Researcher: The target is a HutD-family protein from Bacteroidales, possibly a single domain of it, and the binder is a nanobody, numbered sequentially along its chain.

Target: MKIIRQEDYPTNAWAGGITREVFIYPESSSLAARNFDVRISSAVIDSTESRFSDFSGYTRYIMPLEGDIRLFIANREIRLKKAHPYKFSGSIPVCSANTPGAIDFNVIARDGTEVEVHIAADGDAFNTDRPAIVFALDNIEVNHTPLRRYDTALLSAPFHLSGGKAAIIRR

Starting nanobody: QVQLVESGGGLVQPRGSLRLSCAASGFTDSIIKMSWYRQAPGKEREMVSTIYFRVYTTNYSDSVKGRFTISRDNAKNTVYLHMNSLKPEDTAVYYCNALTSSGSPWGQGTQVTVSS

Folding the sequences together gives this model.
């Protein structure tokens, strides 16, 4: 099991905020090259409005971690809910509005990649042969190893979650 | 409302070090991030460094990366700028800024002068 503390995530400052890269696969891939299979990130959004970049060929998931975030897709308003990842195509035009300092969580996966994204709670156990990414939503333990809120555990063995919620991404 | 008070400025020789402090008071639970800016005479105010309160993320301008470090003391609502390897071009008034849920207040500034 590998633990990544939130202070160790690579960061990228942009005009409307700052993004932390939680995970990218393959390790040699990058956002700029668009050669990744899976990318997980979390942004602190200083601005109140944003337009999403085009990610044709990818599927996206987004949820708020803190604050309120709304999406505008085809003139419809979608109010995002905490602990409820919202799935959408990376090829569609999306605009957003948010409370200042909102924090989001994003998963971007190449179309056709078998990715599972869900929220787990205290006491949940997972039997997985697949690599799992565990992003702490609270102060939790994974197999009795403590994770602070917004830390990440990487593992490819069965695990048990206690103490709170986590986002689970399996590839 | 949040109020900010900078301190720690002064005269320092090249390659010297200095620590600036920004004490926040008032409704400090509303603070999203705190930043240091600087303004040299005849120049625009520019970002130096930022620290986010709820995600432990920091950012630095290219001109100060590797020389300056931003940190905070959660118990005292104080943010520090640790300045090392100071150069004459670092001479400026340094301002503290906070982004809050209700506004973006500034401190009064503290002068840093790097001169032989």
């Amino acid at each position: 099991m590998k633990i990544i503390r939130q202070e160790d995530y690579p960061t990228n400052a942009w005009a409307g905020g700052i993004t932390r890269e939680v995970f990218i696969y393959p390790e040699s891939s990058s956002l700029a090259a668009r050669n990744f299979d899976v990318r997980i990130s979390s942004a602190v959004i200083d601005s109140t409005e944003s337009r999403f970049s085009d990610f044709s060929g990818y599927t996206r998931y987004i949820m708020p971690l803190e604050g309120d975030i709304r999406l505008f897709i085809a003139n419809r308003e979608i109010r995002l809910k905490k602990a409820h990842p919202y799935k959408f195509s990376g090829s569609i035009p999306v605009c957003s509005a948010n409370t200042p300092g909102a924090i989001d969580f994003n998963v971007i996966a190449r179309d056709g990649t078998e990715v599972e994204v869900h929220i787990a709670a205290d006491g949940d156990a997972f039997n997985t042969d697949r690599p799992a990414i565990v992003f702490a939503l609270d102060n939790i333990e994974v197999n009795h190893t403590p994770l602070r809120r917004y830390d990440t555990a990487l593992l490819s063995a069965p695990f048990h979650l206690s103490g709170g919620k986590a986002a689970i991404i399996r590839r | 409302q949040v109020q900010l008070v900078e301190s720690g400025g002064g005269l320092v020789q090249p390659r010297g070090s200095l620590r600036l402090s920004c004490a926040a008071s008032g409704f400090t639970d509303s603070i999203i991030k705190m930043s240091w800016y600087r303004q040299a005479p005849g120049k625009e105010r520019e970002m130096v460094s930022t620290i986010y309160f709820r995600v432990y993320t920091t950012n630095y301008s290219d001109s100060v990366k590797g020389r300056f470090t931003i940190s905070r003391d959660n118990a005292k609502n104080t943010v520090y700028l640790h300045m090392n390897s100071l150069k004459p071009e670092d001479t400026a008034v340094y301002y503290c800024n906070a982004l809050t849920s209700s506004g973006s207040p500034w401190g009064q500034g503290t002068q840093v002068t790097v001169s032989s």

Where does it sit?

Modeller: Its CDR loops cover target strands bearing Ile18, Arg20 and Val44, along with loop residues Asp46 and Pro100 and helical Gln6. Every structure and effect here is computationally predicted, with nothing measured in a lab.

Researcher: What do the nanobody mutations I32T and V55M do together?

Modeller: Ile32 in CDR1 rests on the target's Pro100 and Gly101, and Val55 in CDR2 on its Arg20, Val44 and Tyr150. The pair is predicted to be strongly deleterious, and no reliable pose emerges. Methionine may be too long for valine's niche, though the two effects aren't separated.

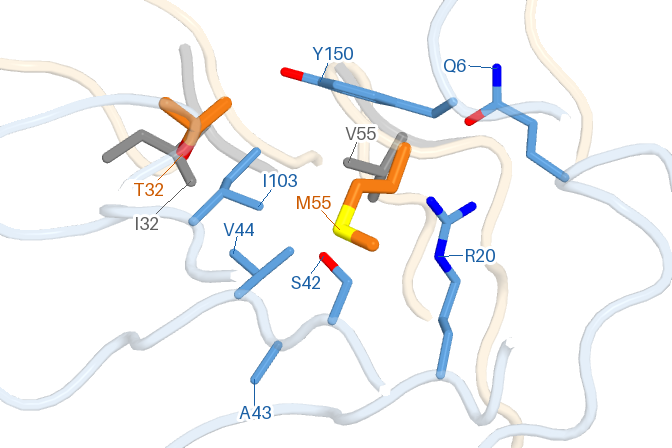
V55M and I32T near target Arg20, Val44 and Tyr150, with old side chains gray, new ones orange and target residues blue. In every panel, a dashed line is a polar contact in that particular model; only those that persist from model to model count as bonds in the text.

Researcher: And Y52N with N59L, both in CDR2?

Modeller: Both original residues touch the target's Ile18, while Tyr52 also lies against Val44 and hydrogen-bonds to Asp46. Predicted affinity is far lower, and the binder's placement becomes uncertain. Losing a ring that covers two hydrophobic side chains is a plausible cause.

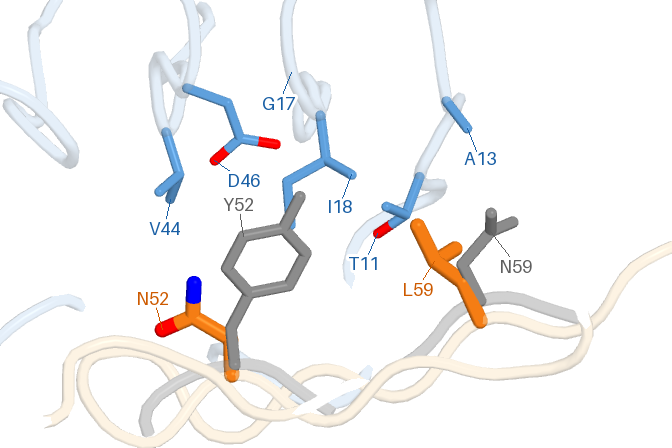
Y52N and N59L with target Ile18, Val44 and Asp46.

Researcher: What about Y56V?

Modeller: Tyr56 in CDR2 leans on the target's Gln6. The mutation is predicted to be beneficial, so this candidate becomes the template. Val56 touches Gln6 and Glu7 and gains a backbone hydrogen bond to Gln6, perhaps because a smaller side chain lets the loop approach the helix. The gain comes despite losing Tyr52's bond to target Asp46 and Arg54's salt bridge to target Glu66.

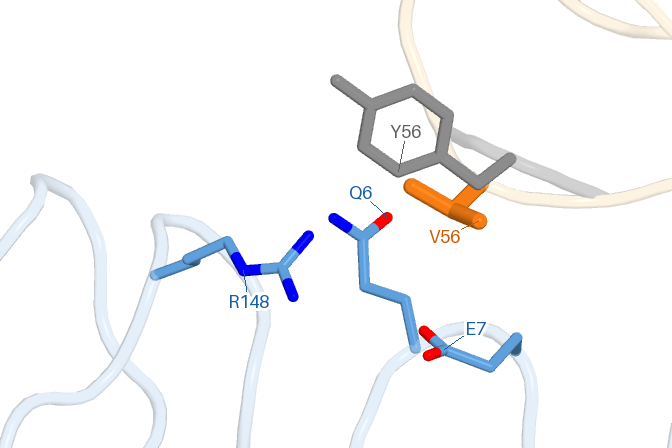
Y56V beside target Gln6 and Glu7.

Researcher: Suppose that template takes V56D and N59M.

Modeller: Val56 has those helix contacts, and Asn59 touches the target's Ile18. Predicted affinity is lower. Asp56 keeps the backbone bond but brings a negative charge close to Glu7. That repulsion may outweigh Met59 reaching target Thr11 and the return of Tyr52's hydrogen bond.

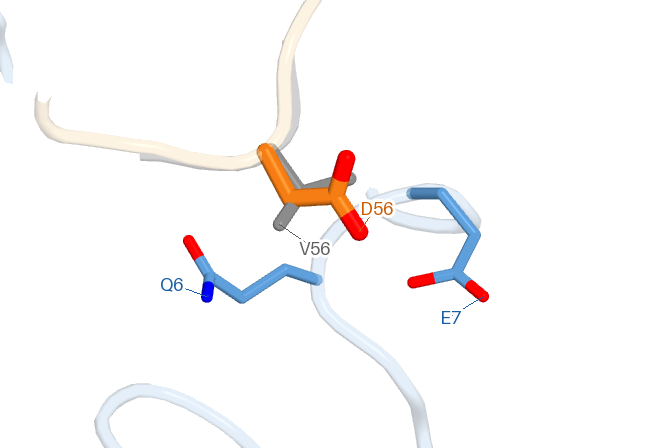
V56D beside target Gln6 and Glu7.

Researcher: How does Y52N fare with S101I?

Modeller: Tyr52 covers the target's Ile18 and Val44, whereas Ser101 in CDR3 only grazes Pro100. The candidate is predicted to be strongly deleterious, with no dependable pose. Both candidates carrying Y52N behave this way, which points to the missing ring, although neither isolates it.

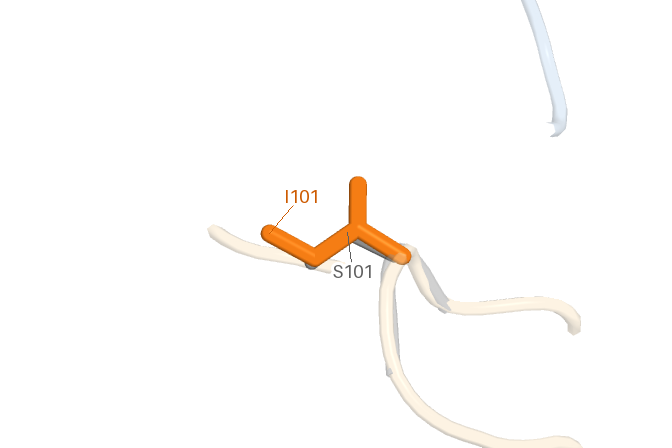
S101I laid onto the earlier design's pose, with no target residue close enough to draw.

Researcher: What happens with K33Y and R54L?

Modeller: Lys33 in CDR1 forms a salt bridge with the target's Asp46, and Arg54 in CDR2 lies against Glu66. Predicted affinity drops sharply. Tyr33 hydrogen-bonds to Asp46 and touches Val44, while Leu54 meets Glu66 and Ile103. Nearby, binder Ile32 loses target Pro100, and Leu99 shifts from Asp46 to Pro100. Removing two positive charges beside acidic residues probably costs more than the new packing repays.

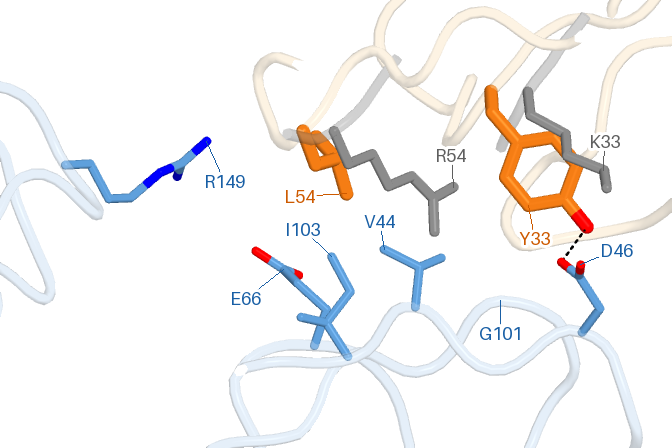
K33Y and R54L with target Val44, Asp46, Glu66 and Ile103.

Researcher: And T57L alone?

Modeller: Thr57 in CDR2 sits on the target's Ile18 and Arg20. Leucine is predicted to be deleterious. It keeps Ile18 but trades Arg20 for Val44, while the binder's Lys33 and Leu99 lose packing on Asp46 and Ile32 loses Pro100. Its shape may nudge the other loops out of place.

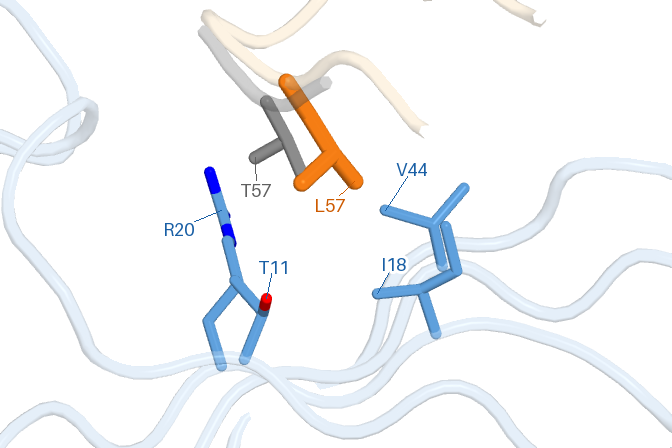
T57L among target Ile18, Arg20 and Val44.

Researcher: What if T57L comes with L99K?

Modeller: Thr57 starts from the same contacts, and Leu99 in CDR3 rests against the target's Asp46. Predicted affinity is again below the template's. Leu57 keeps Ile18 and Arg20 this time, but Lys99 only brushes Asp46 and Pro100. The binder also loses Lys33's packing on Asp46 and Asn59's on Ile18. An added positive charge near an acid apparently offers no rescue without a salt bridge.

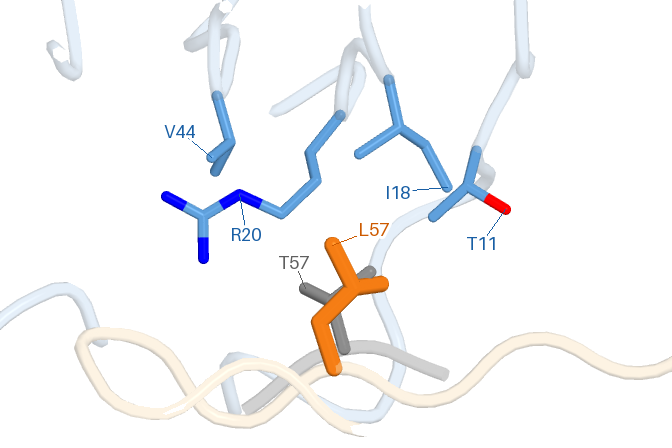
T57L with target Thr11, Ile18 and Arg20.

Researcher: What does S104N do?

Modeller: Ser104 in CDR3 has no lasting contact with the target. The mutation is predicted to be neutral and isn't kept. Asn104 makes none either, which probably explains the indifference.

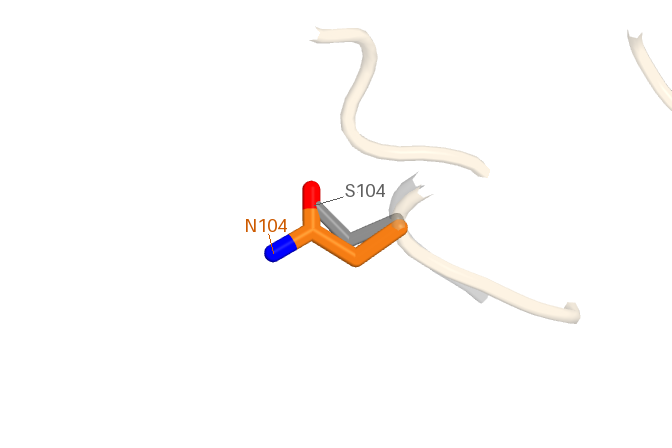
S104N, with no target residue near enough to draw.

Researcher: And S101N?

Modeller: Ser101 just skims the target's Pro100. Predicted affinity is essentially unchanged, so the template stays. Asparagine makes the same faint contact, suggesting that this edge position tolerates either small polar residue.

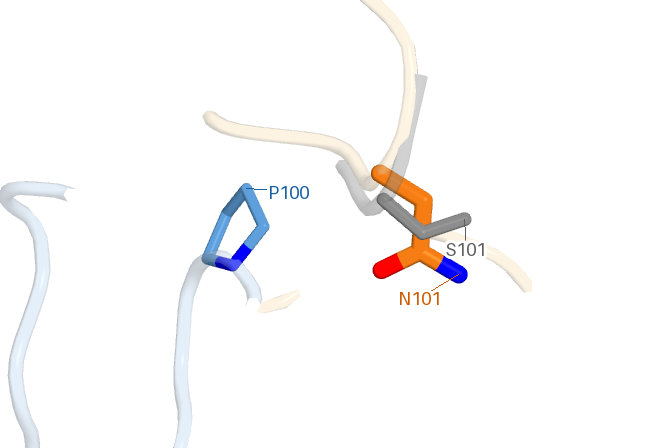
S101N near target Pro100.

Researcher: How about M34I with T57Y?

Modeller: Met34 in CDR1 makes no steady target contact, while Thr57 touches the target's Ile18 and Arg20. The pair is predicted to be beneficial and joins Val56 in the template. Tyr57 spans Thr11 and Ile18, and Ile34 stays off the interface. Tyr52 packs against and hydrogen-bonds to target Asp46, and Arg54 regains its Glu66 salt bridge, although Asn59 leaves Ile18. A flat ring may suit these strands better than leucine, but Ile34 could contribute indirectly.

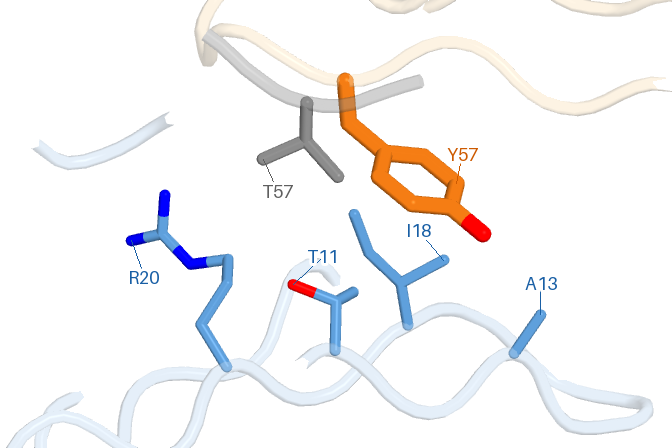
T57Y with target Thr11, Ile18 and Arg20.

Researcher: From there, what do F53Y and V56Y do?

Modeller: Phe53 in CDR2 has no stable target contact, and Val56 holds the target's Gln6 and Glu7. Predicted affinity is lower. Tyr53 still makes no stable contact. Tyr56 touches both helix residues but loses the backbone bond, and binder Val55 comes off Tyr150. This fits the earlier suggestion that a ring at 56 keeps the loop too far away.

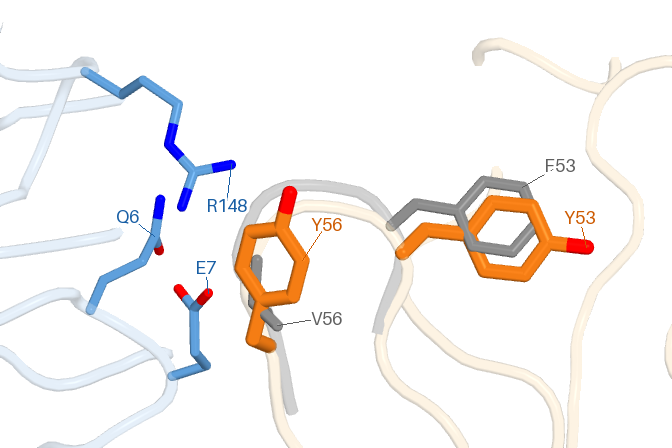
V56Y and F53Y, with target Gln6 and Glu7.

Researcher: And K33R with V56I?

Modeller: Lys33 pairs with the target's Asp46, while Val56 packs against Gln6 and Glu7 and bonds through its backbone. The combination is predicted to be neutral, leaving the template as it is. Arg33 and Ile56 reproduce all those contacts, presumably because one preserves the charge and the other the branched hydrophobic shape.

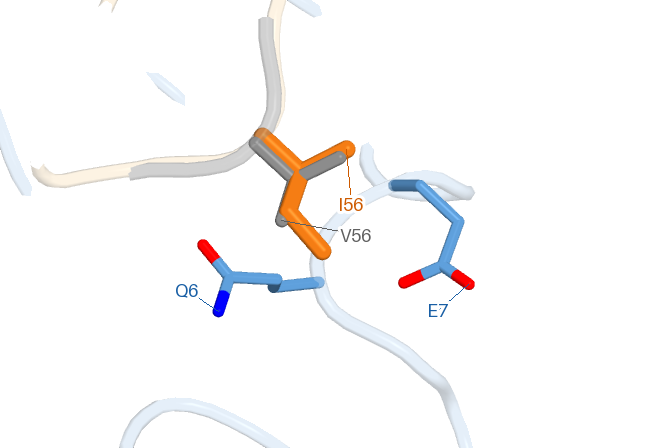
V56I beside target Gln6 and Glu7.

Researcher: What about V56N and Y57I?

Modeller: Val56 sits against the target helix, and Tyr57 covers the target's Thr11 and Ile18. This candidate is predicted to be strongly deleterious. Asn56 hardly reaches Gln6 or Glu7 and lacks the backbone bond, Ile57 exchanges Thr11 for Arg20, and binder Val55 loses Tyr150. Three neighbouring contacts change at once, which may loosen CDR2 as a whole.

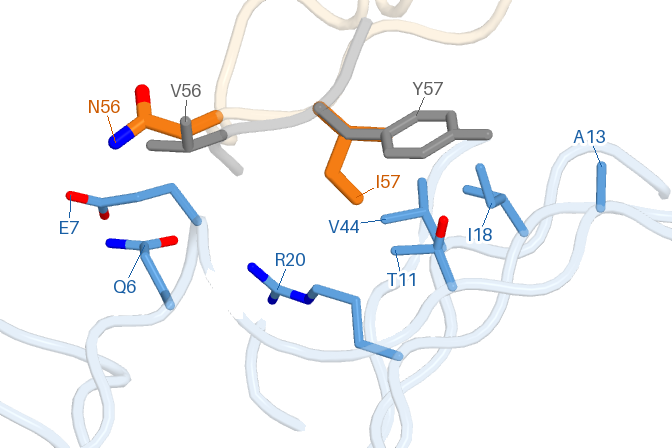
V56N and Y57I with target Gln6, Glu7, Thr11, Ile18 and Arg20.

Researcher: How does I32T do with S104N?

Modeller: Ile32 touches the target's Pro100 and Gly101, and Ser104 has no steady partner. Predicted affinity is higher, and both mutations enter the template. Thr32 keeps only Gly101, binder Leu99 now reaches Pro100, and Asn104 remains off the interface. S104N alone was predicted to be neutral on an earlier template, so the smaller threonine is the likelier contributor, perhaps by making room for Leu99. That also casts suspicion on V55M in the first candidate.

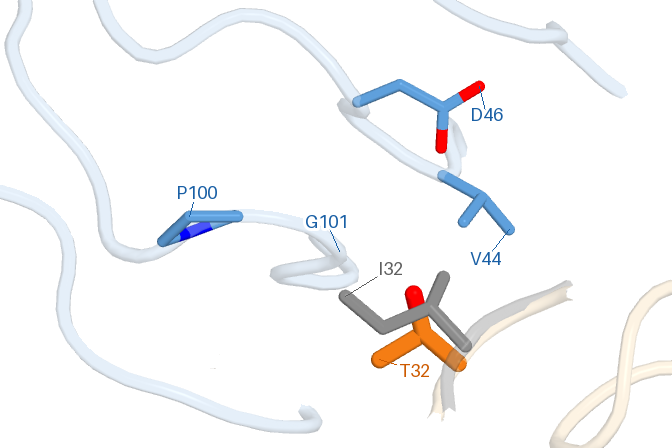
I32T near target Pro100 and Gly101.

Researcher: Which design is best overall?

Modeller: That one, carrying I32T, M34I, Y56V, T57Y and S104N. Its modelled interface is confident, and its predicted affinity is far higher than the starting nanobody's.

Final nanobody: QVQLVESGGGLVQPRGSLRLSCAASGFTDSITKISWYRQAPGKEREMVSTIYFRVVYTNYSDSVKGRFTISRDNAKNTVYLHMNSLKPEDTAVYYCNALTSSGNPWGQGTQVTVSS

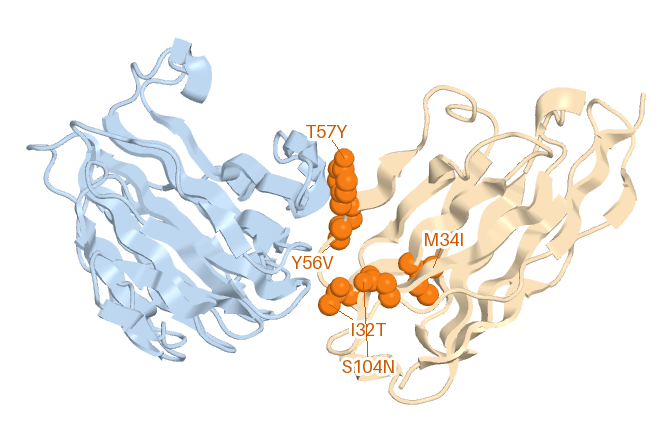
The final complex, with the target pale blue, the binder pale orange and side chains that differ from the start as orange spheres.

Researcher: So what does this target want from a binder?

Modeller: The predictions favor an interface carried mainly by CDR2. They prefer tyrosine at binder position 52 over the target's Ile18, Val44 and Asp46, compact valine at 55 against Arg20, Val44 and Tyr150, and tyrosine at 57 across Thr11 and Ile18. Position 56 suits valine or isoleucine, with its backbone bonded to Gln6. Lysine or arginine at 33 pairs with Asp46, flanked by Leu99 on Asp46 and Pro100 and by Thr32 on Gly101.

They disfavor tyrosine at 56 and leucine at 57. With less certainty, since these mutations come in pairs, they argue against aspartate or asparagine at 56, methionine at 55, losing the ring at 52, and stripping the positive charges from 33 and 54.